# Designing a minibinder against the DNA translocase FtsK

The target was a sequence, possibly a single domain, from FtsK of Cytobacillus firmus, a member of a family of motors that move DNA during bacterial cell division. The site combined a partly hydrophobic helical surface, its flanking loops and the target's N-terminal segment.

Target sequence: MRRITKSVANERYVEGQQVVIDEQTASISLLQRRLRIGFISAVMIMDRMEEEGVVGPYNGPLPREVLVKKHRSDN

Starting binder, 92 residues: MTRLRMIIEYSGGSTTIKVEAEVDLSEVPEDPDERSFTVTATITGEPPQTATLKVSRVGNRLRVTLEDDEDTEVTFEGDYDEDGEFEASSDN

All structures and binding outcomes here were predicted by computation, not measured. Each design made substitutions in the baseline, the best binder found up to that point, and was compared with it.

## 1. Ser14Asn and Thr44Ser

With Ser14Asn and Thr44Ser, the binder was predicted to bind more weakly. Its loop residue Ser14 had hydrogen-bonded to target Glu50 and the Tyr58 backbone while resting against Pro57 and Tyr58, whereas asparagine only grazed this patch. Binder Ser44 kept threonine's contact with target Tyr58. Position 14 was the likelier culprit, but this design could not separate the two.

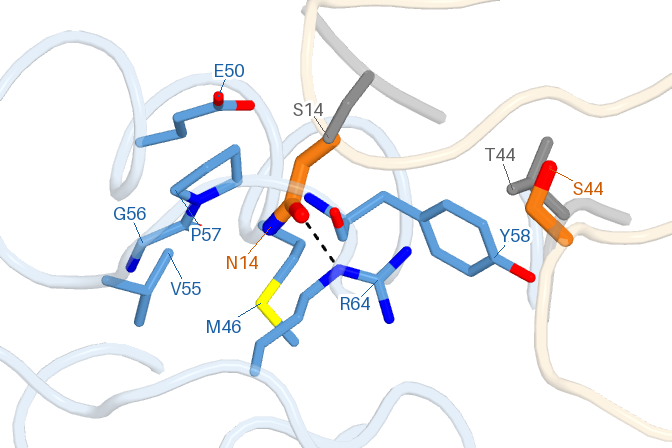
Ser14Asn and Thr44Ser near target Glu50, Pro57 and Tyr58, with old side chains gray, new ones orange and target residues blue. Only one of the repeated predictions is pictured each time, with dashes for its possible hydrogen bonds; a bond that most other predictions lack is treated as absent in the text.

## 2. Ser14Asn

Ser14Asn alone was also predicted to bind more weakly. Asparagine hydrogen-bonded to target Glu50 but lost serine's contacts with Pro57 and Tyr58. The small hydroxyl probably fitted where a longer amide could not.

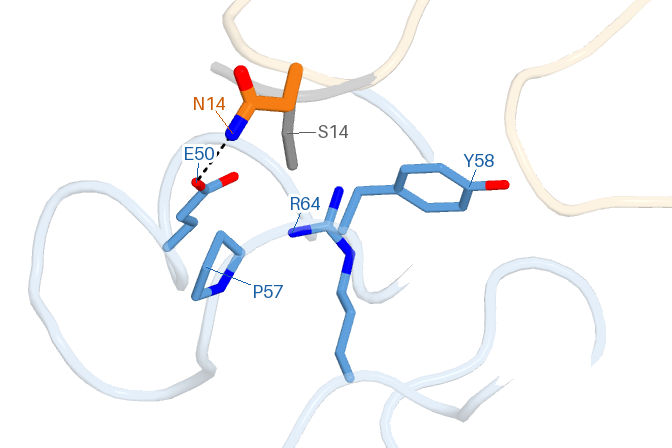
Ser14Asn beside target Glu50, Pro57, Tyr58 and Arg64.

## 3. Leu66Met

The Leu66Met design was predicted to bind more tightly and became the baseline. Both side chains, on the binder's fifth strand, lay against target Ile40, although flexible, unbranched methionine may have fitted it better. Nearby, binder Thr72 moved from target Thr5 and Val8 to Ser7 and Ile40, and binder Glu73 exchanged its backbone partner, target Thr5, for Lys6.

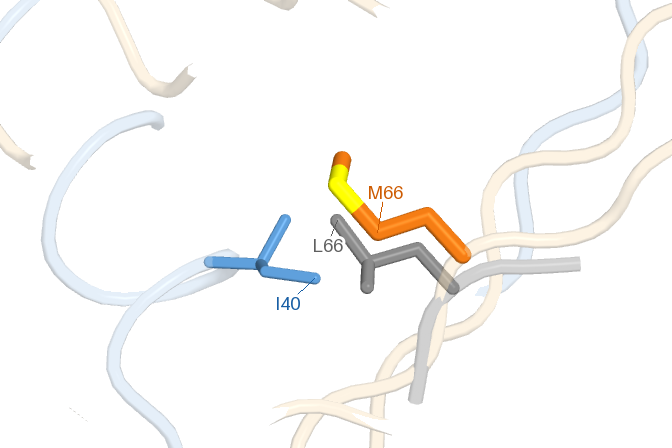
Leu66Met beside target Ile40.

## 4. Asp71Tyr

Asp71Tyr left predicted binding about the same and was not kept. The loop aspartate had only brushed target Lys6, while tyrosine rested against Val8. The added hydrophobic contact brought no evident benefit.

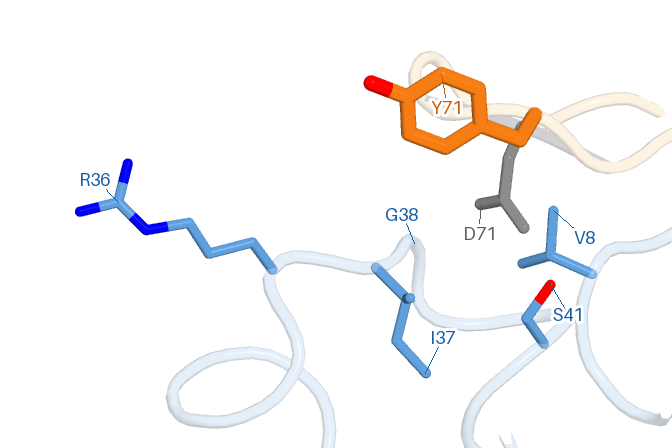
Asp71Tyr near target Val8, Ile37, Gly38 and Ser41.

## 5. Thr75Glu and Glu87Arg

Together, Thr75Glu and Glu87Arg gave a design predicted to bind more tightly, and both were carried forward. Position 75, on the sixth strand, retained its backbone pairing with target Ile4. Position 87, on the seventh, remained at the fringe of target Met1. These unchanged contacts did not explain the gain, and neither substitution could be credited alone.

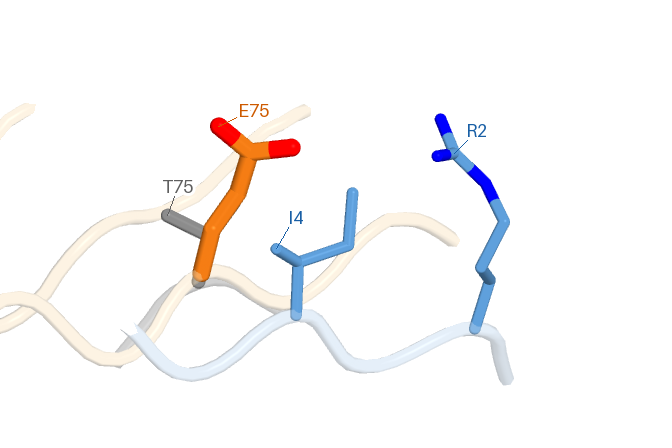
Thr75Glu near target Arg2 and Ile4.

## 6. Asp71Met and Asn92His

The design combining Asp71Met and Asn92His was predicted to bind more weakly. In the new baseline, binder Asp71 touched target Val8 and Ile37 and hydrogen-bonded to Ser41 and the Gly38 backbone; methionine merely skimmed Lys6. At the binder's C terminus, histidine lost asparagine's faint contact with target Arg3. Binder Glu75 also switched its backbone pairing from target Ile4 to Arg3, so the cause remained uncertain.

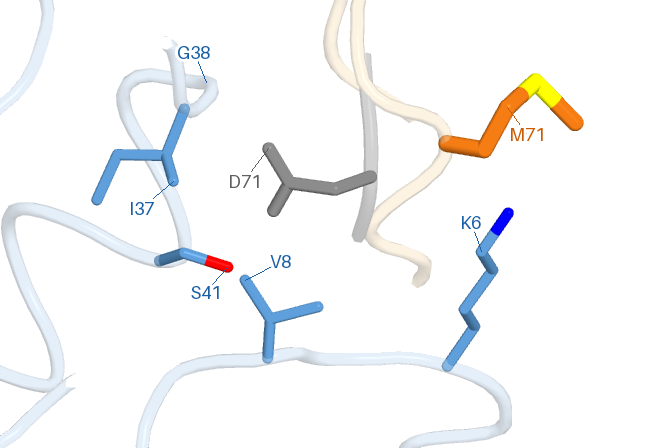
Asp71Met near target Lys6, Val8, Gly38 and Ser41.

## 7. Phe76Leu

With Phe76Leu, the binder was predicted to bind more weakly. The ring on the sixth strand had lain against target Met1 and Arg3, but leucine scarcely reached Arg2. Binder Glu77 also lost its backbone pairing with target Arg2. A broad aromatic face probably helped hold the target's N terminus in place.

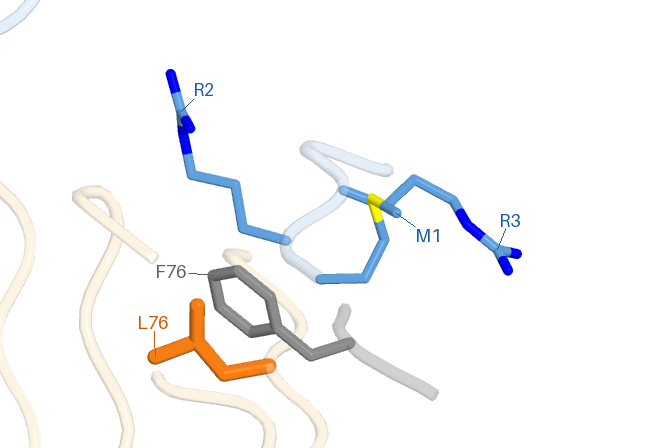
Phe76Leu beside target Met1, Arg2 and Arg3.

## 8. Ser90Leu

Ser90Leu yielded a design predicted to bind more tightly, which became the baseline. This loop position gave up a backbone hydrogen bond to target Arg3, and leucine made only glancing contact with Arg3 and Met44. Elsewhere, binder Tyr10 gained contact with target Val43 and a hydrogen bond to Asp47, while binder Asp68 lost its bonds to the target backbone at Phe39 and Ile40. The benefit may therefore have been indirect.

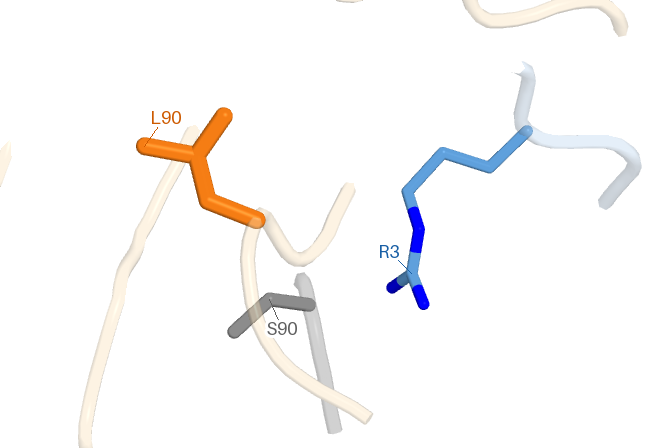
Ser90Leu near target Arg3, with the old binder laid onto the new pose.

## 9. Glu70Ser

The Glu70Ser design was predicted to bind more weakly. Glutamate had stretched from a binder loop across target Ile37 and Gly38, which serine hardly reached. The shorter side chain apparently covered too little of that surface.

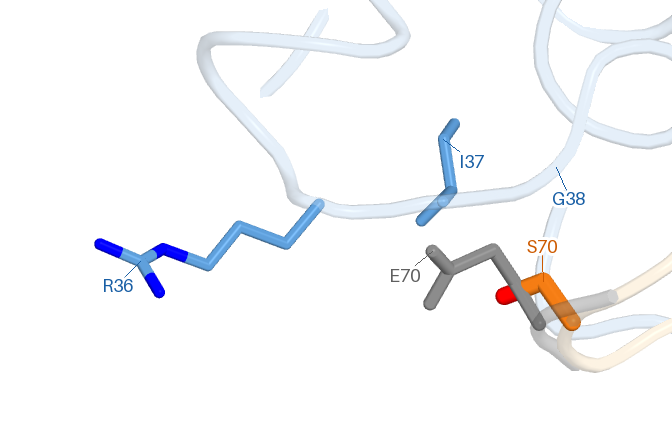
Glu70Ser beside target Arg36, Ile37 and Gly38.

## 10. Phe86Trp

After Phe86Trp, the binder was predicted to bind more weakly. Phenylalanine on the seventh strand had rested against target Met1, whereas tryptophan made no stable target contact. Binder Tyr10 also lost its hold on target Asp47. The larger ring may have been too bulky to sit in the same place.

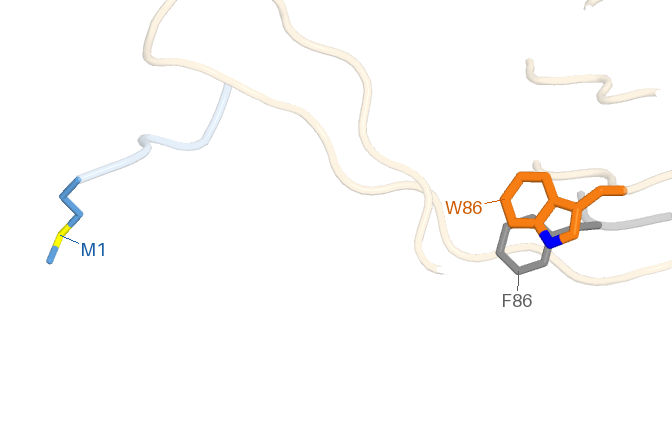
Phe86Trp near target Met1.

## 11. Glu75Thr and Arg87Glu

Glu75Thr and Arg87Glu restored the starting residues, and the design was predicted to bind more weakly. Again, the backbone pairing with target Ile4 and the marginal contact with Met1 persisted. The result supported keeping Glu75 and Arg87 as a pair, without showing which mattered.

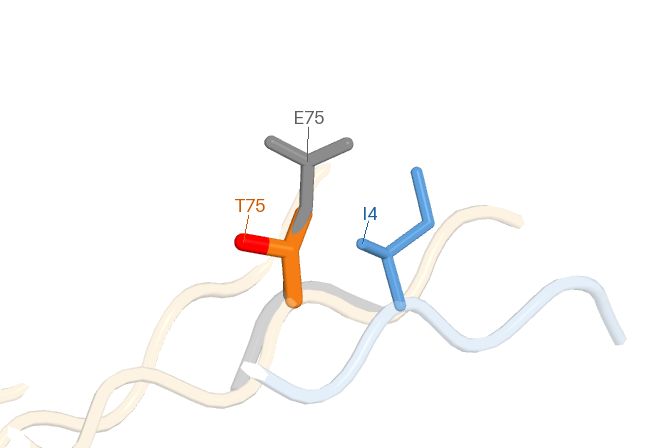
Glu75Thr beside target Ile4.

## 12. Glu73Ile

The Glu73Ile design was predicted to bind far more weakly. Glutamate on the sixth strand had paired its backbone with target Lys6; isoleucine lost that pairing and only grazed Ile4. Binder Asp71 also came away from target Val8 and Gly38. Although isoleucine generally suits strands, an acidic residue may have better matched this basic target segment.

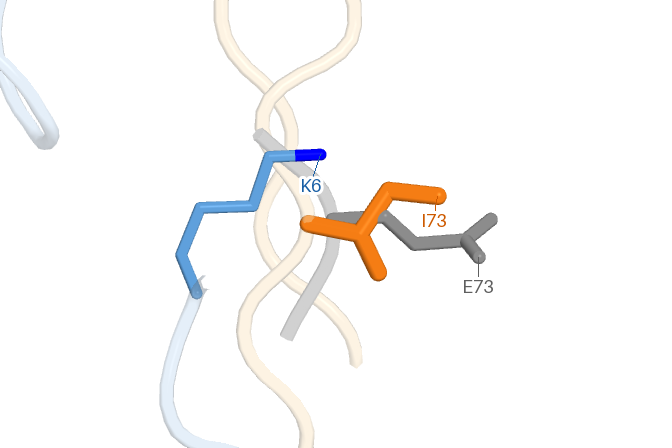
Glu73Ile near target Lys6.

## 13. Gly45Tyr

With Gly45Tyr, the binder was predicted to bind far more weakly. The loop glycine had lain just within reach of target Tyr58, and tyrosine pressed against Ile28, Phe39 and Tyr58. However, the binder shifted, breaking its contacts from Gly13, Ala41 and Thr44 to target Asp47, Phe39 and Tyr58, respectively. The ring probably made room for itself at the expense of the wider interface.

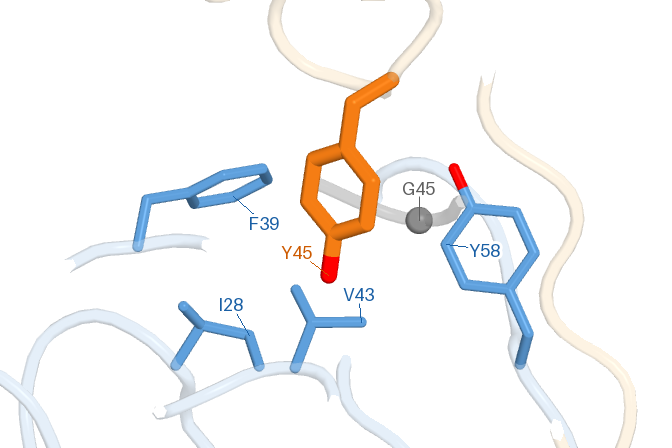
Gly45Tyr among target Ile28, Phe39, Val43 and Tyr58, with the old binder laid onto the new pose.

## 14. Glu73Lys and Glu75Ala

The design carrying Glu73Lys and Glu75Ala was predicted to bind more weakly. The two positions lost their backbone pairings with target Lys6 and Ile4: lysine only brushed Ile4 and Thr5, and alanine had no lasting contact. Making this strand less acidic plausibly disfavored its approach to target Arg2, Arg3 and Lys6, though the individual effects were not isolated.

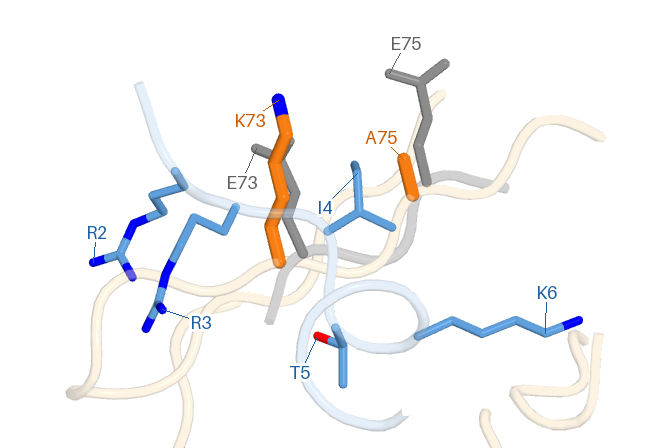
Glu73Lys and Glu75Ala alongside target Arg2 through Lys6.

## 15. Asp71Gly

Asp71Gly made little difference to predicted binding, and the baseline stood. Glycine lost aspartate's hydrogen bonds to target Val8, Gly38 and Ser41. Binder Tyr10 also lost contacts, while binder Ser14 gained contact with target Tyr58, and binder Thr15 and Glu46 with target Ile28. These gains may have compensated, and Asp71 appeared dispensable despite its hydrogen bonds.

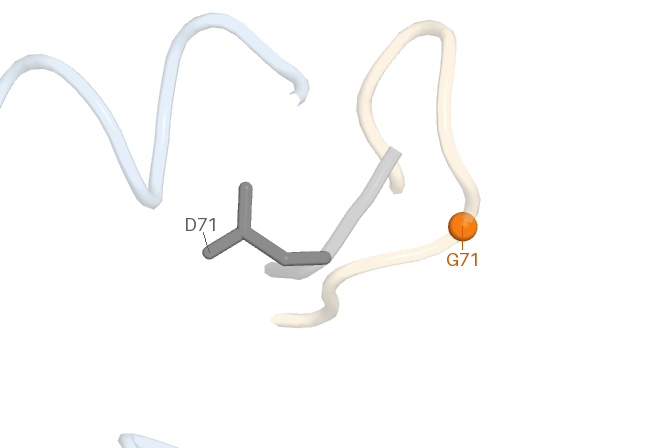
Asp71Gly, with the old binder laid onto the new pose and no target residue close enough to be drawn.

## 16. Ser14His and Val74Ala

Combining Ser14His with Val74Ala gave a design predicted to bind far more weakly. Histidine still reached target Glu50 and Pro57 but lost the bond to the Tyr58 backbone. On the sixth strand, alanine gave up valine's contact with target Arg3. The binder shifted, bringing its Glu67 into a salt bridge with target Arg2 but also placing its like-charged Lys54 nearby. Either substitution could have contributed.

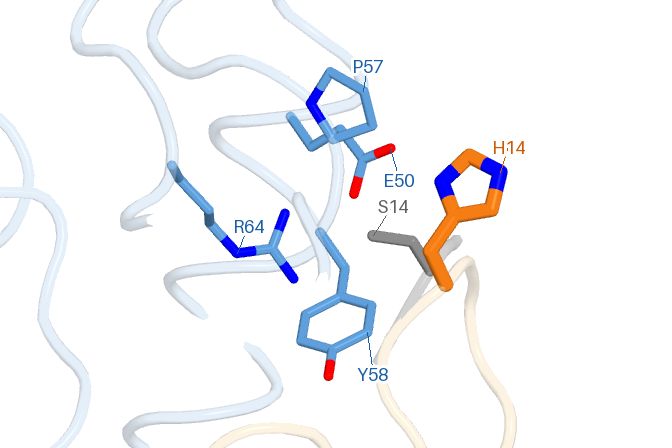
Ser14His beside target Glu50, Pro57, Tyr58 and Arg64.

## 17. Glu70Met

The Glu70Met design was predicted to bind more weakly, even though methionine preserved the contacts with target Ile37 and Gly38. Length alone was therefore insufficient. Both serine and methionine removed a negative charge near target Arg36, and both cost binder Asp71 its bond to the target Val8 backbone, suggesting a role for charge or loop shape.

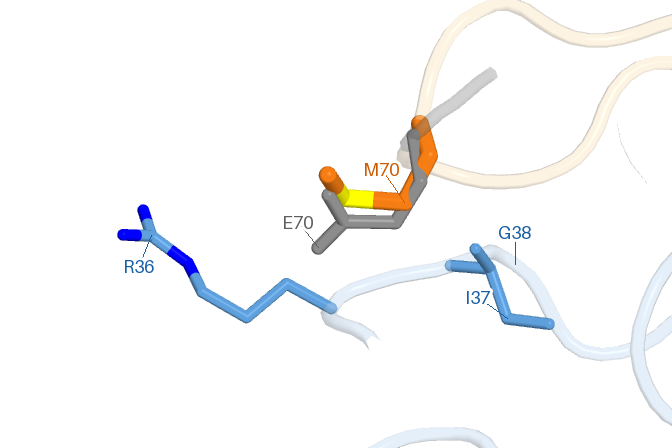
Glu70Met beside target Arg36, Ile37 and Gly38.

## 18. Ile43Leu and Asp71Asn

With Ile43Leu and Asp71Asn, the binder was predicted to bind far more weakly. Leucine on the third strand still met target Phe39, while asparagine lost the bonds to target Val8, Gly38 and Ser41 and only skimmed Lys6. Because glycine at position 71 had been tolerated, those lost bonds were an incomplete explanation. An altered fit against Phe39 may have mattered, but it was not tested alone.

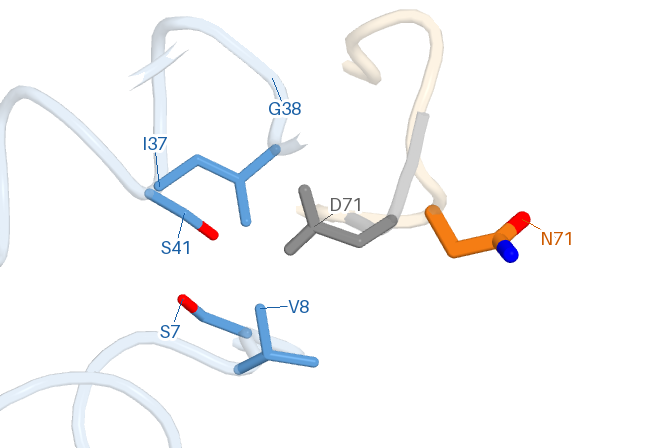
Asp71Asn near target Val8, Gly38 and Ser41.

## The final design

The best binder was design 8, carrying Leu66Met, Thr75Glu, Glu87Arg and Ser90Leu. It was predicted to bind far more tightly than the starting binder, with a confidently modelled interface.

Final sequence: MTRLRMIIEYSGGSTTIKVEAEVDLSEVPEDPDERSFTVTATITGEPPQTATLKVSRVGNRLRVTMEDDEDTEVEFEGDYDEDGEFRASLDN

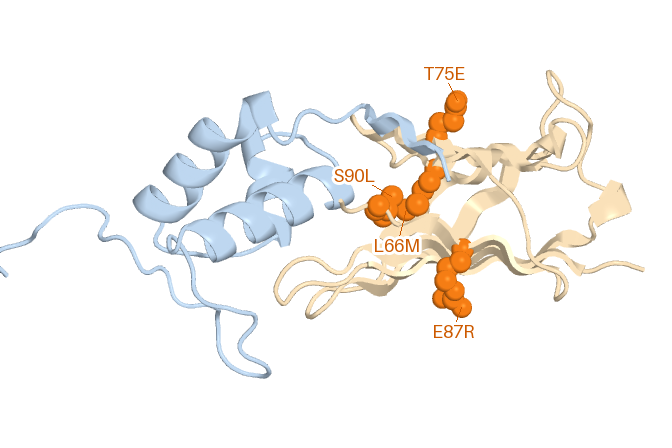
The final complex, with the target pale blue, the binder pale orange and side chains that differ from the start shown as orange spheres.

## What the target wants from a binder

The predictions favored a hydrophobic center over target Phe39, Ile40 and Val43, supplied by binder Ile17, Ala41, Ile43, Ala51 and Met66. At one edge, binder Tyr10 and Gly13 hydrogen-bonded to target Asp47, and a small serine at binder position 14 suited target Glu50 and the Tyr58 backbone.

Along the target's basic N terminus, the predictions favored an acidic binder strand, paired through the backbones of Glu73, Glu75 and Glu77, with binder Phe76 and Phe86 against target Met1. They also preferred a long acidic side chain at binder position 70, along with Arg87 (tested only with Glu75) and Leu90, whose contacts explained little. Position 71 tolerated tyrosine or glycine.

The changes to avoid, by these predictions, were a bulky ring at binder position 45, larger residues at 14, loss of the glutamate at 70 or 73, and shrinking Phe76 or enlarging Phe86.